# Editing a minibinder against a DUF1064 domain-containing protein

Target, a DUF1064 domain-containing protein: MFFTRKNKYGNKKIKTANNGSFDSKLELSHYEQLLWLEKAKKIKDLQRQVSIKLAKSPKCRIVYKADFVFYDIENKEWVVMDSKGFVTDSFRLKKAWLLDNFTNFRFEIVYKNKQDVEYPYSDDGINFEDYIKNYKKL

Starting binder: SLEEEIKELVDEVKELYEQSLGIETDEAKEIRDHAEYFVKIYDKGTLRNLKSSKLMLELMIRAFKSVIANN

In silico complex, binder last:
């Protein structure tokens, strides 16, 4: 099947394809915008699906999986970004742990038509830049 | 005081943790992990921020109650 031709035929085919996977289409749309921003040198070091350990327990299963992580060049700060169609209590708890345990970053929740921006609750947590620079070694 | 509120919420989290034992959904196991780690930090006296700690405890309590009610 030729998905590229279907997508090129018009906006109403894109709208029809959106019925079955709205959240993944939202995440894809945000990813494409971030790629453009990286190409335009507005951001750098864009990573997807970054797993952040939220507890230092030996059997740590408390993990926040961020949709995107990148460096905002203009504002000179790291960004953790999530594309969300719906916010659950589990997500809110993991977000609270993230904002309590880490510092030196901005958190963004990006919905279809709006975004929320939050900052760490304290300045004495794990420096996010140090964490993310070592992330690839899991 | 905020410290007293946190102590009461920790006691409630411990009670709900015990009520949740035997529920083996991924959601229940995850919430228990949050509670175990929080109580460990609380017992050590190493909470970083009392307001965020209260928020985390309230979220854990709500999540526990949901899991218990659904199982």
């Amino acid at each position: 099947m030729f998905f590229t031709r279907k997508n090129k035929y018009g906006n109403k085919k894109i709208k029809t394809a959106n019925n079955g996977s709205f959240d993944s289409k939202l995440e894809l749309s945000h990813y494409e915008q971030l790629l453009w921003l990286e190409k335009a040198k507005k951001i750098k070091d864009l990573q997807r699906q970054v797993s952040i350990k939220l507890a230092k327990s030996p059997k740590c299963r408390i993990v926040y999986k961020a949709d995107f992580v990148f460096y905002d060049i203009e504002n000179k700060e790291w960004v953790v970004m999530d594309s969300k169609g719906f916010v659950t209590d589990s997500f809110r708890l993991k977000k609270a742990w993230l904002l309590d345990n880490f510092t030196n970053f901005r958190f963004e929740i990006v919905y279809k038509n709006k975004q929320d921006v939050e900052y760490p609750y304290s300045d004495d947590g794990i420096n996010f830049e140090d964490y993310i620079k070592n992330y690839k070694k899991l | 005081s905020l410290e007293e509120e946190i102590k009461e919420l920790v006691d409630e989290v411990k009670e709900l943790y015990e009520q949740s034992l035997g529920i083996e959904t991924d959601e229940a196991k995850e919430i228990r992990d949050h509670a175990e780690y929080f109580v460990k930090i609380y017992d050590k006296g190493t909470l970083r921020n009392l307001k965020s700690s209260k928020l985390m405890l309230e979220l854990m309590i709500r999540a526990f109650k949901s899991v218990i009610a659904n199982n």

Every structure described here, and every gain, loss or lack of change, is computed rather than measured.

## Design 1

What does p.Arg48Lys/p.Asn49Glu do to the starting binder, the first reference? In a binder loop, Arg48 hydrogen-bonds to target Asn101 and rests against Asp124 and Gly125, near positively charged Lys56. Binder Asn49 grazes target Asp100 and Tyr121.

Prediction: The pair is predicted to diminish binding and is dropped. Lys48 meets target Ser122 and forms a salt bridge with Asp124, while Glu49 finds no lasting partner. The Asn101 hydrogen bond disappears, as does one between binder His34 and target Trp97. These losses may outweigh the new bridge, though neither edit can be blamed alone.

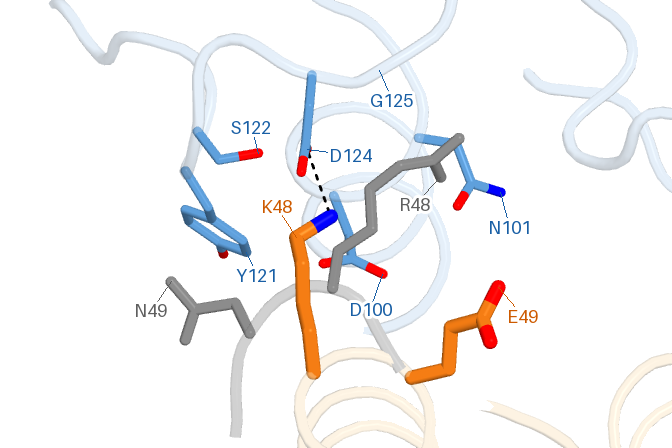
The p.Arg48Lys/p.Asn49Glu edits, with old side chains gray, new ones orange and target residues, including Asn101, Ser122 and Asp124, blue. Each close-up shows one of several predicted models, with close polar atoms joined by dashes; only those that persist from model to model count as bonds in the text.

## Design 2

How does p.Arg62Lys fare? Arg62, on the binder's third helix, forms a salt bridge with target Asp89, close to the like charge of target Arg92.

Prediction: The edit is predicted to be neutral, and the reference stands. Lys62 lies against Asp89 and keeps both the bridge and the positive neighbor, suggesting that either basic side chain serves.

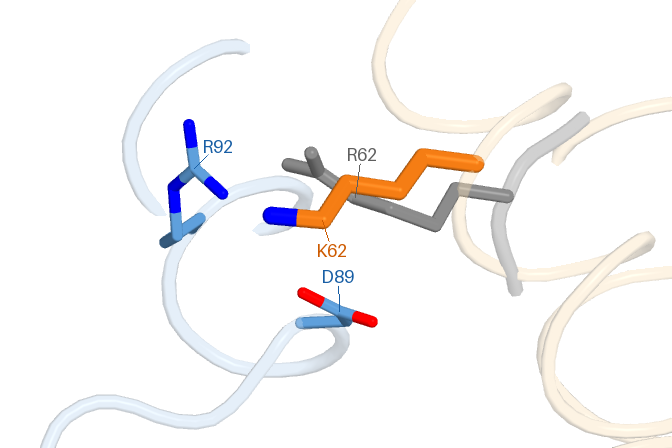
The p.Arg62Lys edit beside target Asp89 and Arg92.

## Design 3

What follows from p.Arg48Thr? It shortens the binder loop residue that reaches target Asn101, Asp124 and Gly125.

Prediction: Predicted affinity is lower, so Arg48 stays. Thr48 makes no sustained contact with the target. It is probably too short to replace interactions that matter in this version of the binder.

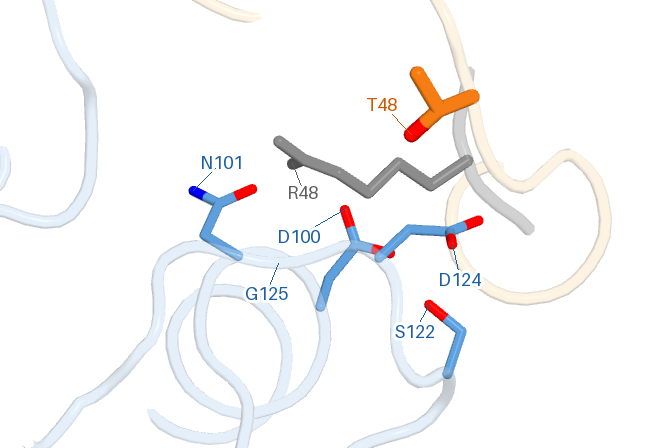
The p.Arg48Thr edit with target Asn101, Asp124 and Gly125.

## Design 4

What is the effect of p.Ser52Val? Ser52, on the binder's third helix, hydrogen-bonds to target Asp100 and touches Tyr121.

Prediction: This edit is predicted to boost binding, and the design becomes the reference. Val52 gives up the hydrogen bond but sits against both target residues. Binder Leu59 gains contact with target Asp89, while binder Glu30 loses its hydrogen bond to target Ser90. Nonpolar surface beside the Tyr121 ring may be worth more than serine's hydroxyl.

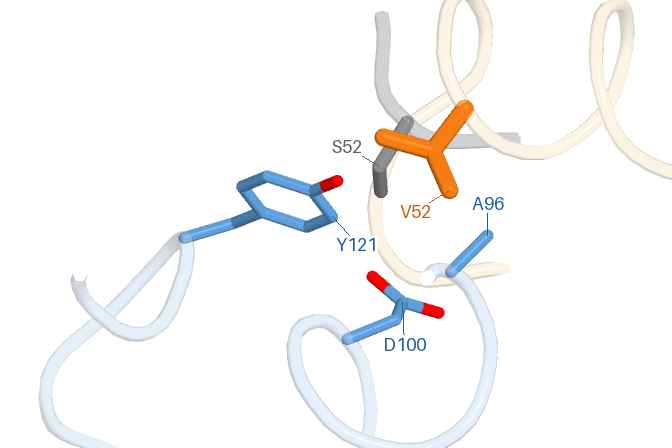
The p.Ser52Val edit among target Ala96, Asp100 and Tyr121.

## Design 5

How does the binder respond to p.His34Tyr/p.Met60Phe? His34, on its second helix, touches target Ile62 and Leu93 and hydrogen-bonds to Trp97. Met60, on its third, leans on target Leu93.

Prediction: The combination is predicted to be strongly deleterious and is set aside. The binder shifts, with Tyr34 meeting target Phe3, Cys60 and Ile62, and Phe60 left without a stable contact. Salt bridges from binder Glu30 and Asp33 to target Lys94 and Arg61, respectively, break. The larger rings may not fit the original arrangement, but their separate effects are unknown.

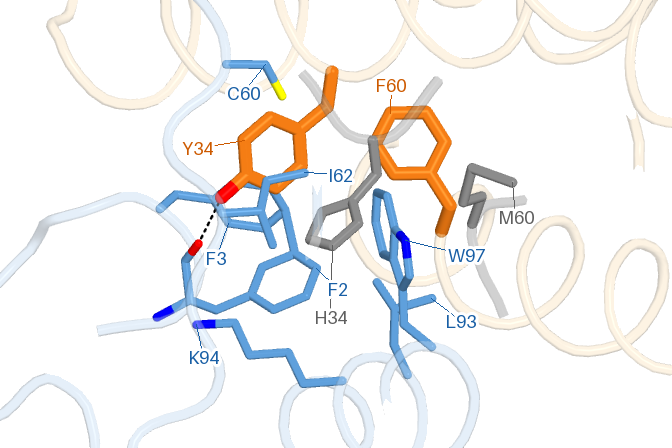
The p.His34Tyr/p.Met60Phe edits with target Phe3, Cys60, Ile62, Leu93 and Trp97.

## Design 6

What does p.His34Trp do? It replaces only the binder histidine that lies against target Ile62 and Leu93 and hydrogen-bonds to Trp97.

Prediction: Tryptophan is predicted to be damaging, and the reference keeps His34. Trp34 spreads across target Leu54, Ile62, Leu93, Lys94 and Trp97 but lacks the hydrogen bond, and binder Met56 parts from target Ala96 and Asp100. Tyrosine also loses that bond, so histidine's compact, polar ring may matter more than wider contact.

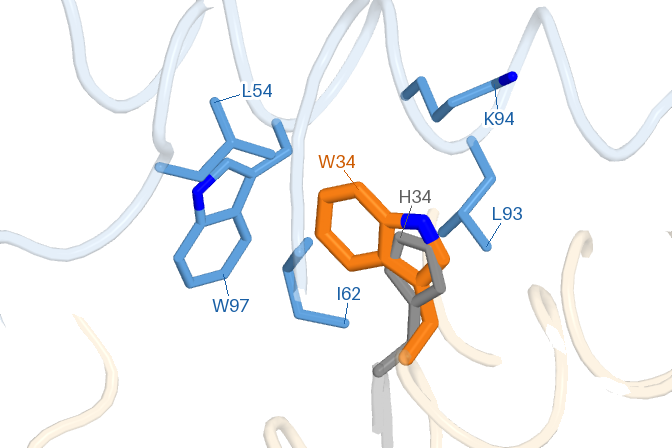
The p.His34Trp edit amid target Leu54, Ile62, Leu93, Lys94 and Trp97.

## Design 7

What happens with p.Met60Tyr? Binder Met60 lays a flexible, nonpolar side chain against target Leu93.

Prediction: Predicted affinity is much lower, and the edit is dropped. Tyr60 still touches Leu93 and adds a hydrogen bond to target Trp97, but binder Met56 loses target Leu93 and Asp100. A rigid ring plausibly disturbs neighboring packing that methionine can accommodate.

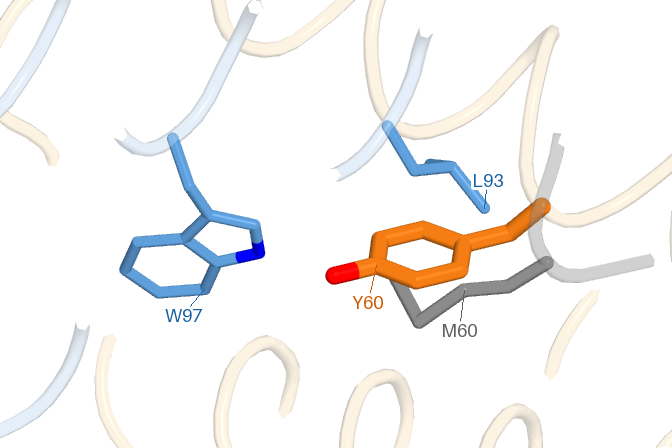
The p.Met60Tyr edit next to target Leu93 and Trp97.

## Design 8

How does p.Met60Tyr/p.Arg62Thr compare with the reference? There, binder Met60 contacts target Leu93, and binder Arg62 pairs with target Asp89.

Prediction: Together the edits are predicted to diminish binding greatly, and neither is kept. Tyr60 again touches Leu93 and hydrogen-bonds to target Trp97, while Thr62 only brushes Asp89. Binder Asp33 also loses its salt bridge to target Arg61. Given design 7, the tyrosine could be enough to account for the result.

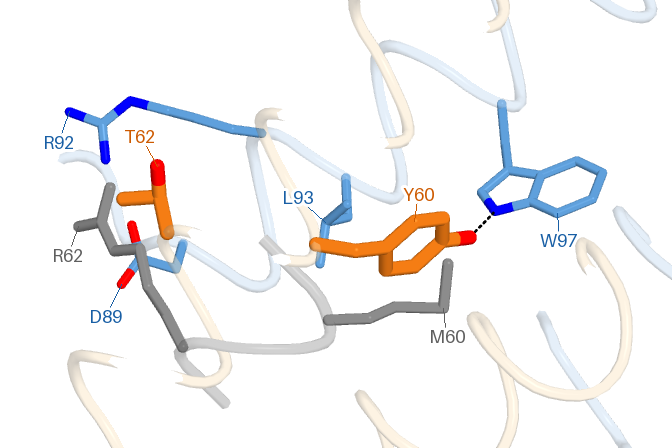
The p.Met60Tyr/p.Arg62Thr edits with target Asp89, Arg92, Leu93 and Trp97.

## Design 9

What comes of p.Leu55Ala? Leu55, on the binder's third helix, makes only glancing contact with target Arg92.

Prediction: The edit is predicted to be beneficial and joins Val52 in the new reference. Ala55 has no regular target partner. Binder Glu30 regains its hydrogen bond to target Ser90 and binder Tyr37 reaches target Cys60, while binder Met56 leaves target Asp100. The helices may settle differently, but the contacts at position 55 do not explain the gain.

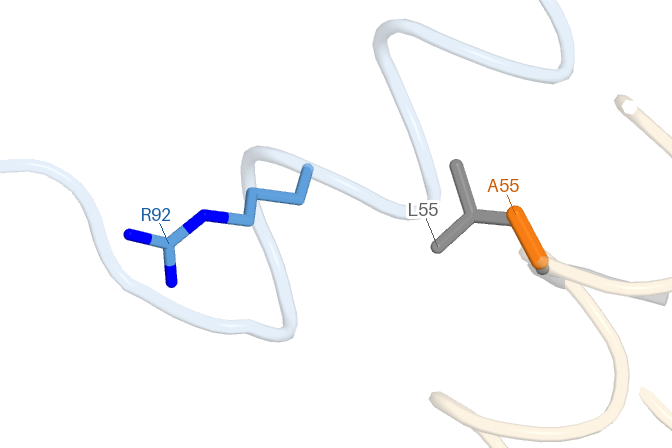
The p.Leu55Ala edit near target Arg92.

## Design 10

What is the effect of p.Tyr37Glu/p.Ala63Ile? Tyr37, on the binder's second helix, covers target Ala55, Cys60, Ile62 and Trp97 and hydrogen-bonds to the Arg61 backbone. Ala63, on its third helix, has no consistent target contact.

Prediction: Predicted affinity is higher, and both edits enter the reference. Glu37 retains target Ala55, Ile62 and Trp97 and hydrogen-bonds to Ser57, while Ile63 reaches target Asp89 and Leu93. Binder Glu30 again loses its bond to target Ser90. The new polar contact, the added nonpolar packing or both could be responsible.

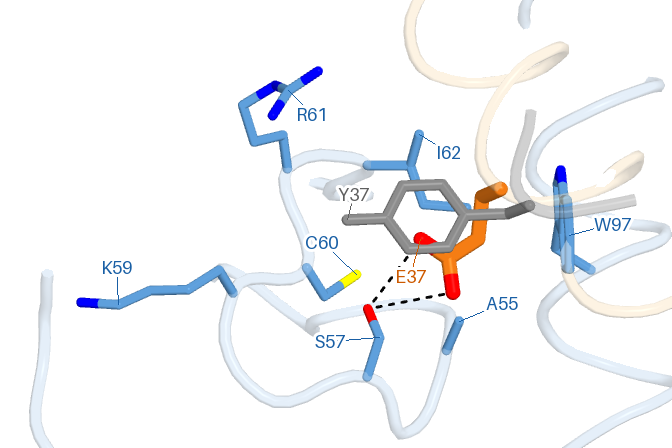
The p.Tyr37Glu edit with target Ala55, Ser57, Cys60, Arg61, Ile62 and Trp97.

## Design 11

What does p.Arg48Thr do in the current reference? Binder Arg48 now lies along target Asp100 and Asp124, hydrogen-bonds to the Asp100 backbone and Ser122, and forms a salt bridge with Asp124.

Prediction: Here the edit is predicted to be tolerated, with about the same result as the reference, which stays. Thr48 merely skims Asp100, so the local contacts do not explain this. Unlike in design 3, the edits adopted elsewhere may make the binder less dependent on its loop.

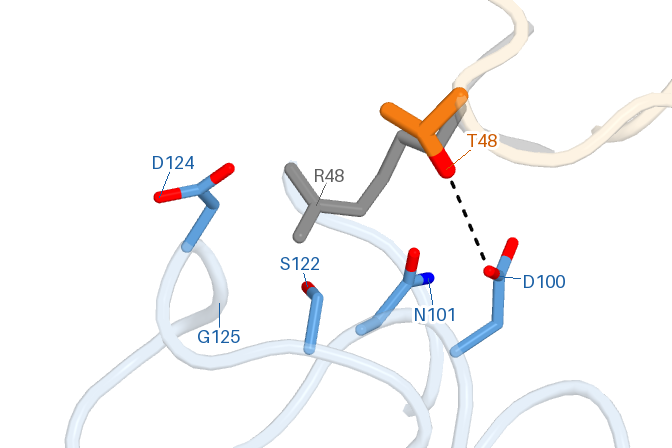
The p.Arg48Thr edit beside target Asp100, Ser122 and Asp124.

## Design 12

How does p.Asp33His/p.Leu59Lys fare? Asp33, on the binder's second helix, forms a salt bridge with target Arg61. Leu59, on its third, nestles against target Asp89, Arg92 and Leu93.

Prediction: The pair is predicted to be severely damaging and is discarded. The binder cannot be placed reliably, so its new contacts are unknown. Removing Arg61's acidic partner could be costly, as could putting a positive charge beside Arg92 and nonpolar Leu93.

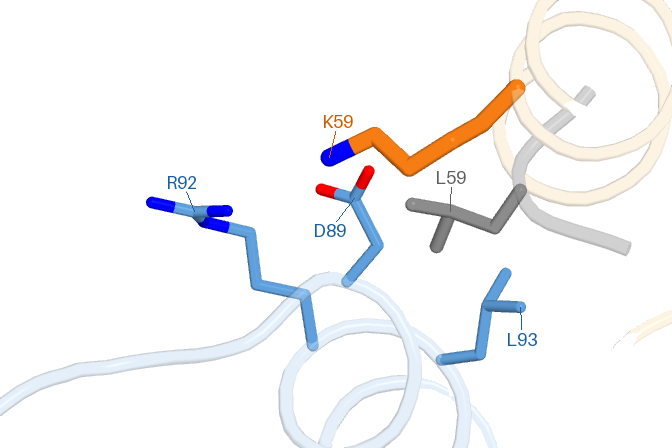
The p.Leu59Lys edit with target Asp89, Arg92 and Leu93.

## Design 13

What follows from p.Asp33Glu/p.Glu37Gly? Binder Asp33 pairs with target Arg61, while binder Glu37 touches target Ala55, Ile62 and Trp97 and hydrogen-bonds to Ser57.

Prediction: Predicted affinity is far lower, leaving the reference unchanged. No trustworthy bound arrangement emerges. Glycine removes a side chain and tends to destabilize helices, which may matter more than lengthening an acid, but the edits are not tested separately.

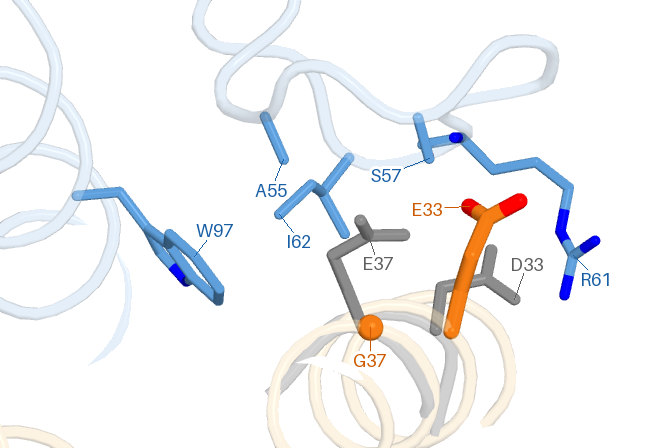
The p.Asp33Glu/p.Glu37Gly variant laid onto the reference's pose, with target Ala55, Ser57, Arg61, Ile62 and Trp97.

## Design 14

What happens with p.Arg48Tyr? An aromatic ring replaces the binder arginine that engages target Asp100, Ser122 and Asp124.

Prediction: The edit is predicted to be highly deleterious, so Arg48 remains. The binder's position on the target becomes uncertain. Because threonine is tolerated in this same reference, tyrosine's rigid bulk is a likelier cause than the lost charge.

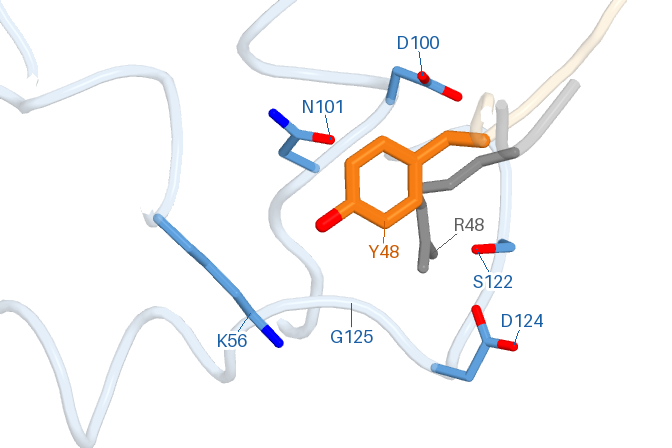
The p.Arg48Tyr variant superimposed on the reference's pose, near target Asp100, Ser122 and Asp124.

## Design 15

What does the charge reversal p.Glu3Lys do? Glu3, on the binder's first helix, has no persistent contact with the target.

Prediction: Predicted affinity is essentially unchanged, and the reference stands. Lys3 also stays clear of the target, probably too distant for its charge to matter.

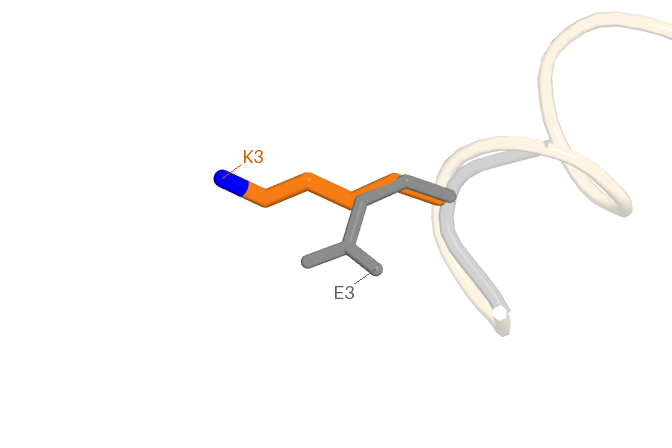
The p.Glu3Lys edit, with no target residue near enough to draw.

## Design 16

How does the binder respond to p.Ile41Leu/p.Asp43Asn? On its second helix, Ile41 touches target Trp97, whereas Asp43 has no settled target partner.

Prediction: These edits are predicted to be neutral and are not carried forward. Leu41 keeps the Trp97 contact and Asn43 remains unengaged, suggesting that both conservative swaps preserve the interface.

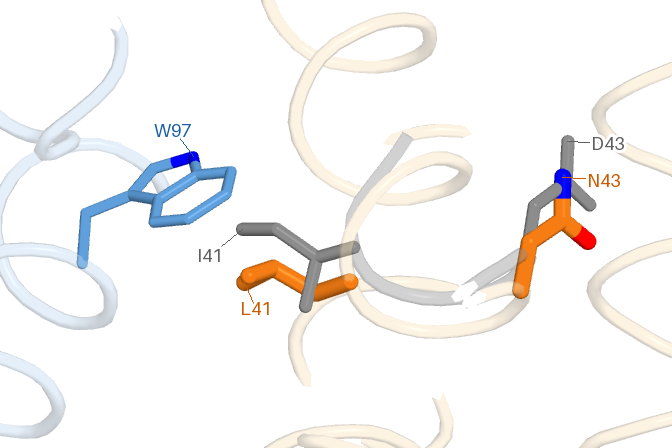
The p.Ile41Leu/p.Asp43Asn edits with target Trp97.

## What does this target want from a binder?

The best design overall is design 10, which carries p.Tyr37Glu/p.Ser52Val/p.Leu55Ala/p.Ala63Ile. Its predicted affinity is far higher than the starting binder's, and its interface is modelled with confidence.

Final binder: SLEEEIKELVDEVKELYEQSLGIETDEAKEIRDHAEEFVKIYDKGTLRNLKVSKAMLELMIRIFKSVIANN

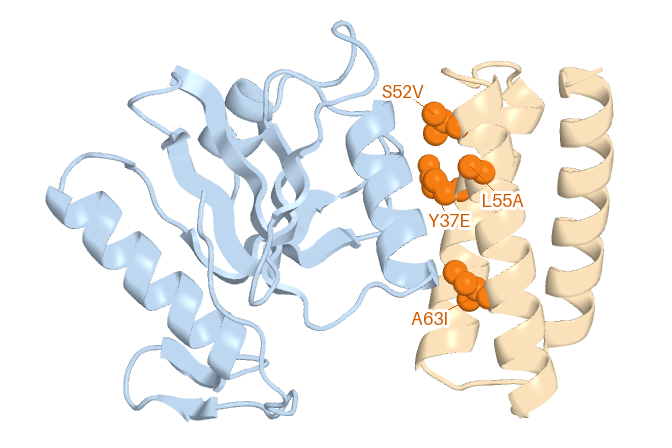
The whole final complex, with the target pale blue, the binder pale orange and side chains that differ from the start as orange spheres.

The predictions favor covering target Ile62, Leu93 and Trp97 with the binder's second and third helices. On the second, compact His34 supplies a hydrogen bond, while Phe38 and isoleucine or leucine at 41 rest against target Trp97. On the third, nonpolar Met56, Leu59 and Met60 gather around target Leu93. The binder is also predicted to benefit from valine at 52, small alanine at 55, and Glu37 together with Ile63.

Around this core, the favored design matches charges. Binder Glu30 pairs with target Lys94, binder Asp33 and Glu36 with target Arg61, and arginine or lysine at binder position 62 with target Asp89. Binder Arg48 pairs with target Asp124, although threonine is tolerated there in the final background.

The predictions argue against larger aromatic rings at binder positions 34, 48 and 60, even where they add contacts. They also disfavor Lys59 with His33, Gly37 with Glu33 and, in the starting binder, Lys48 with Glu49, each tested only as a pair.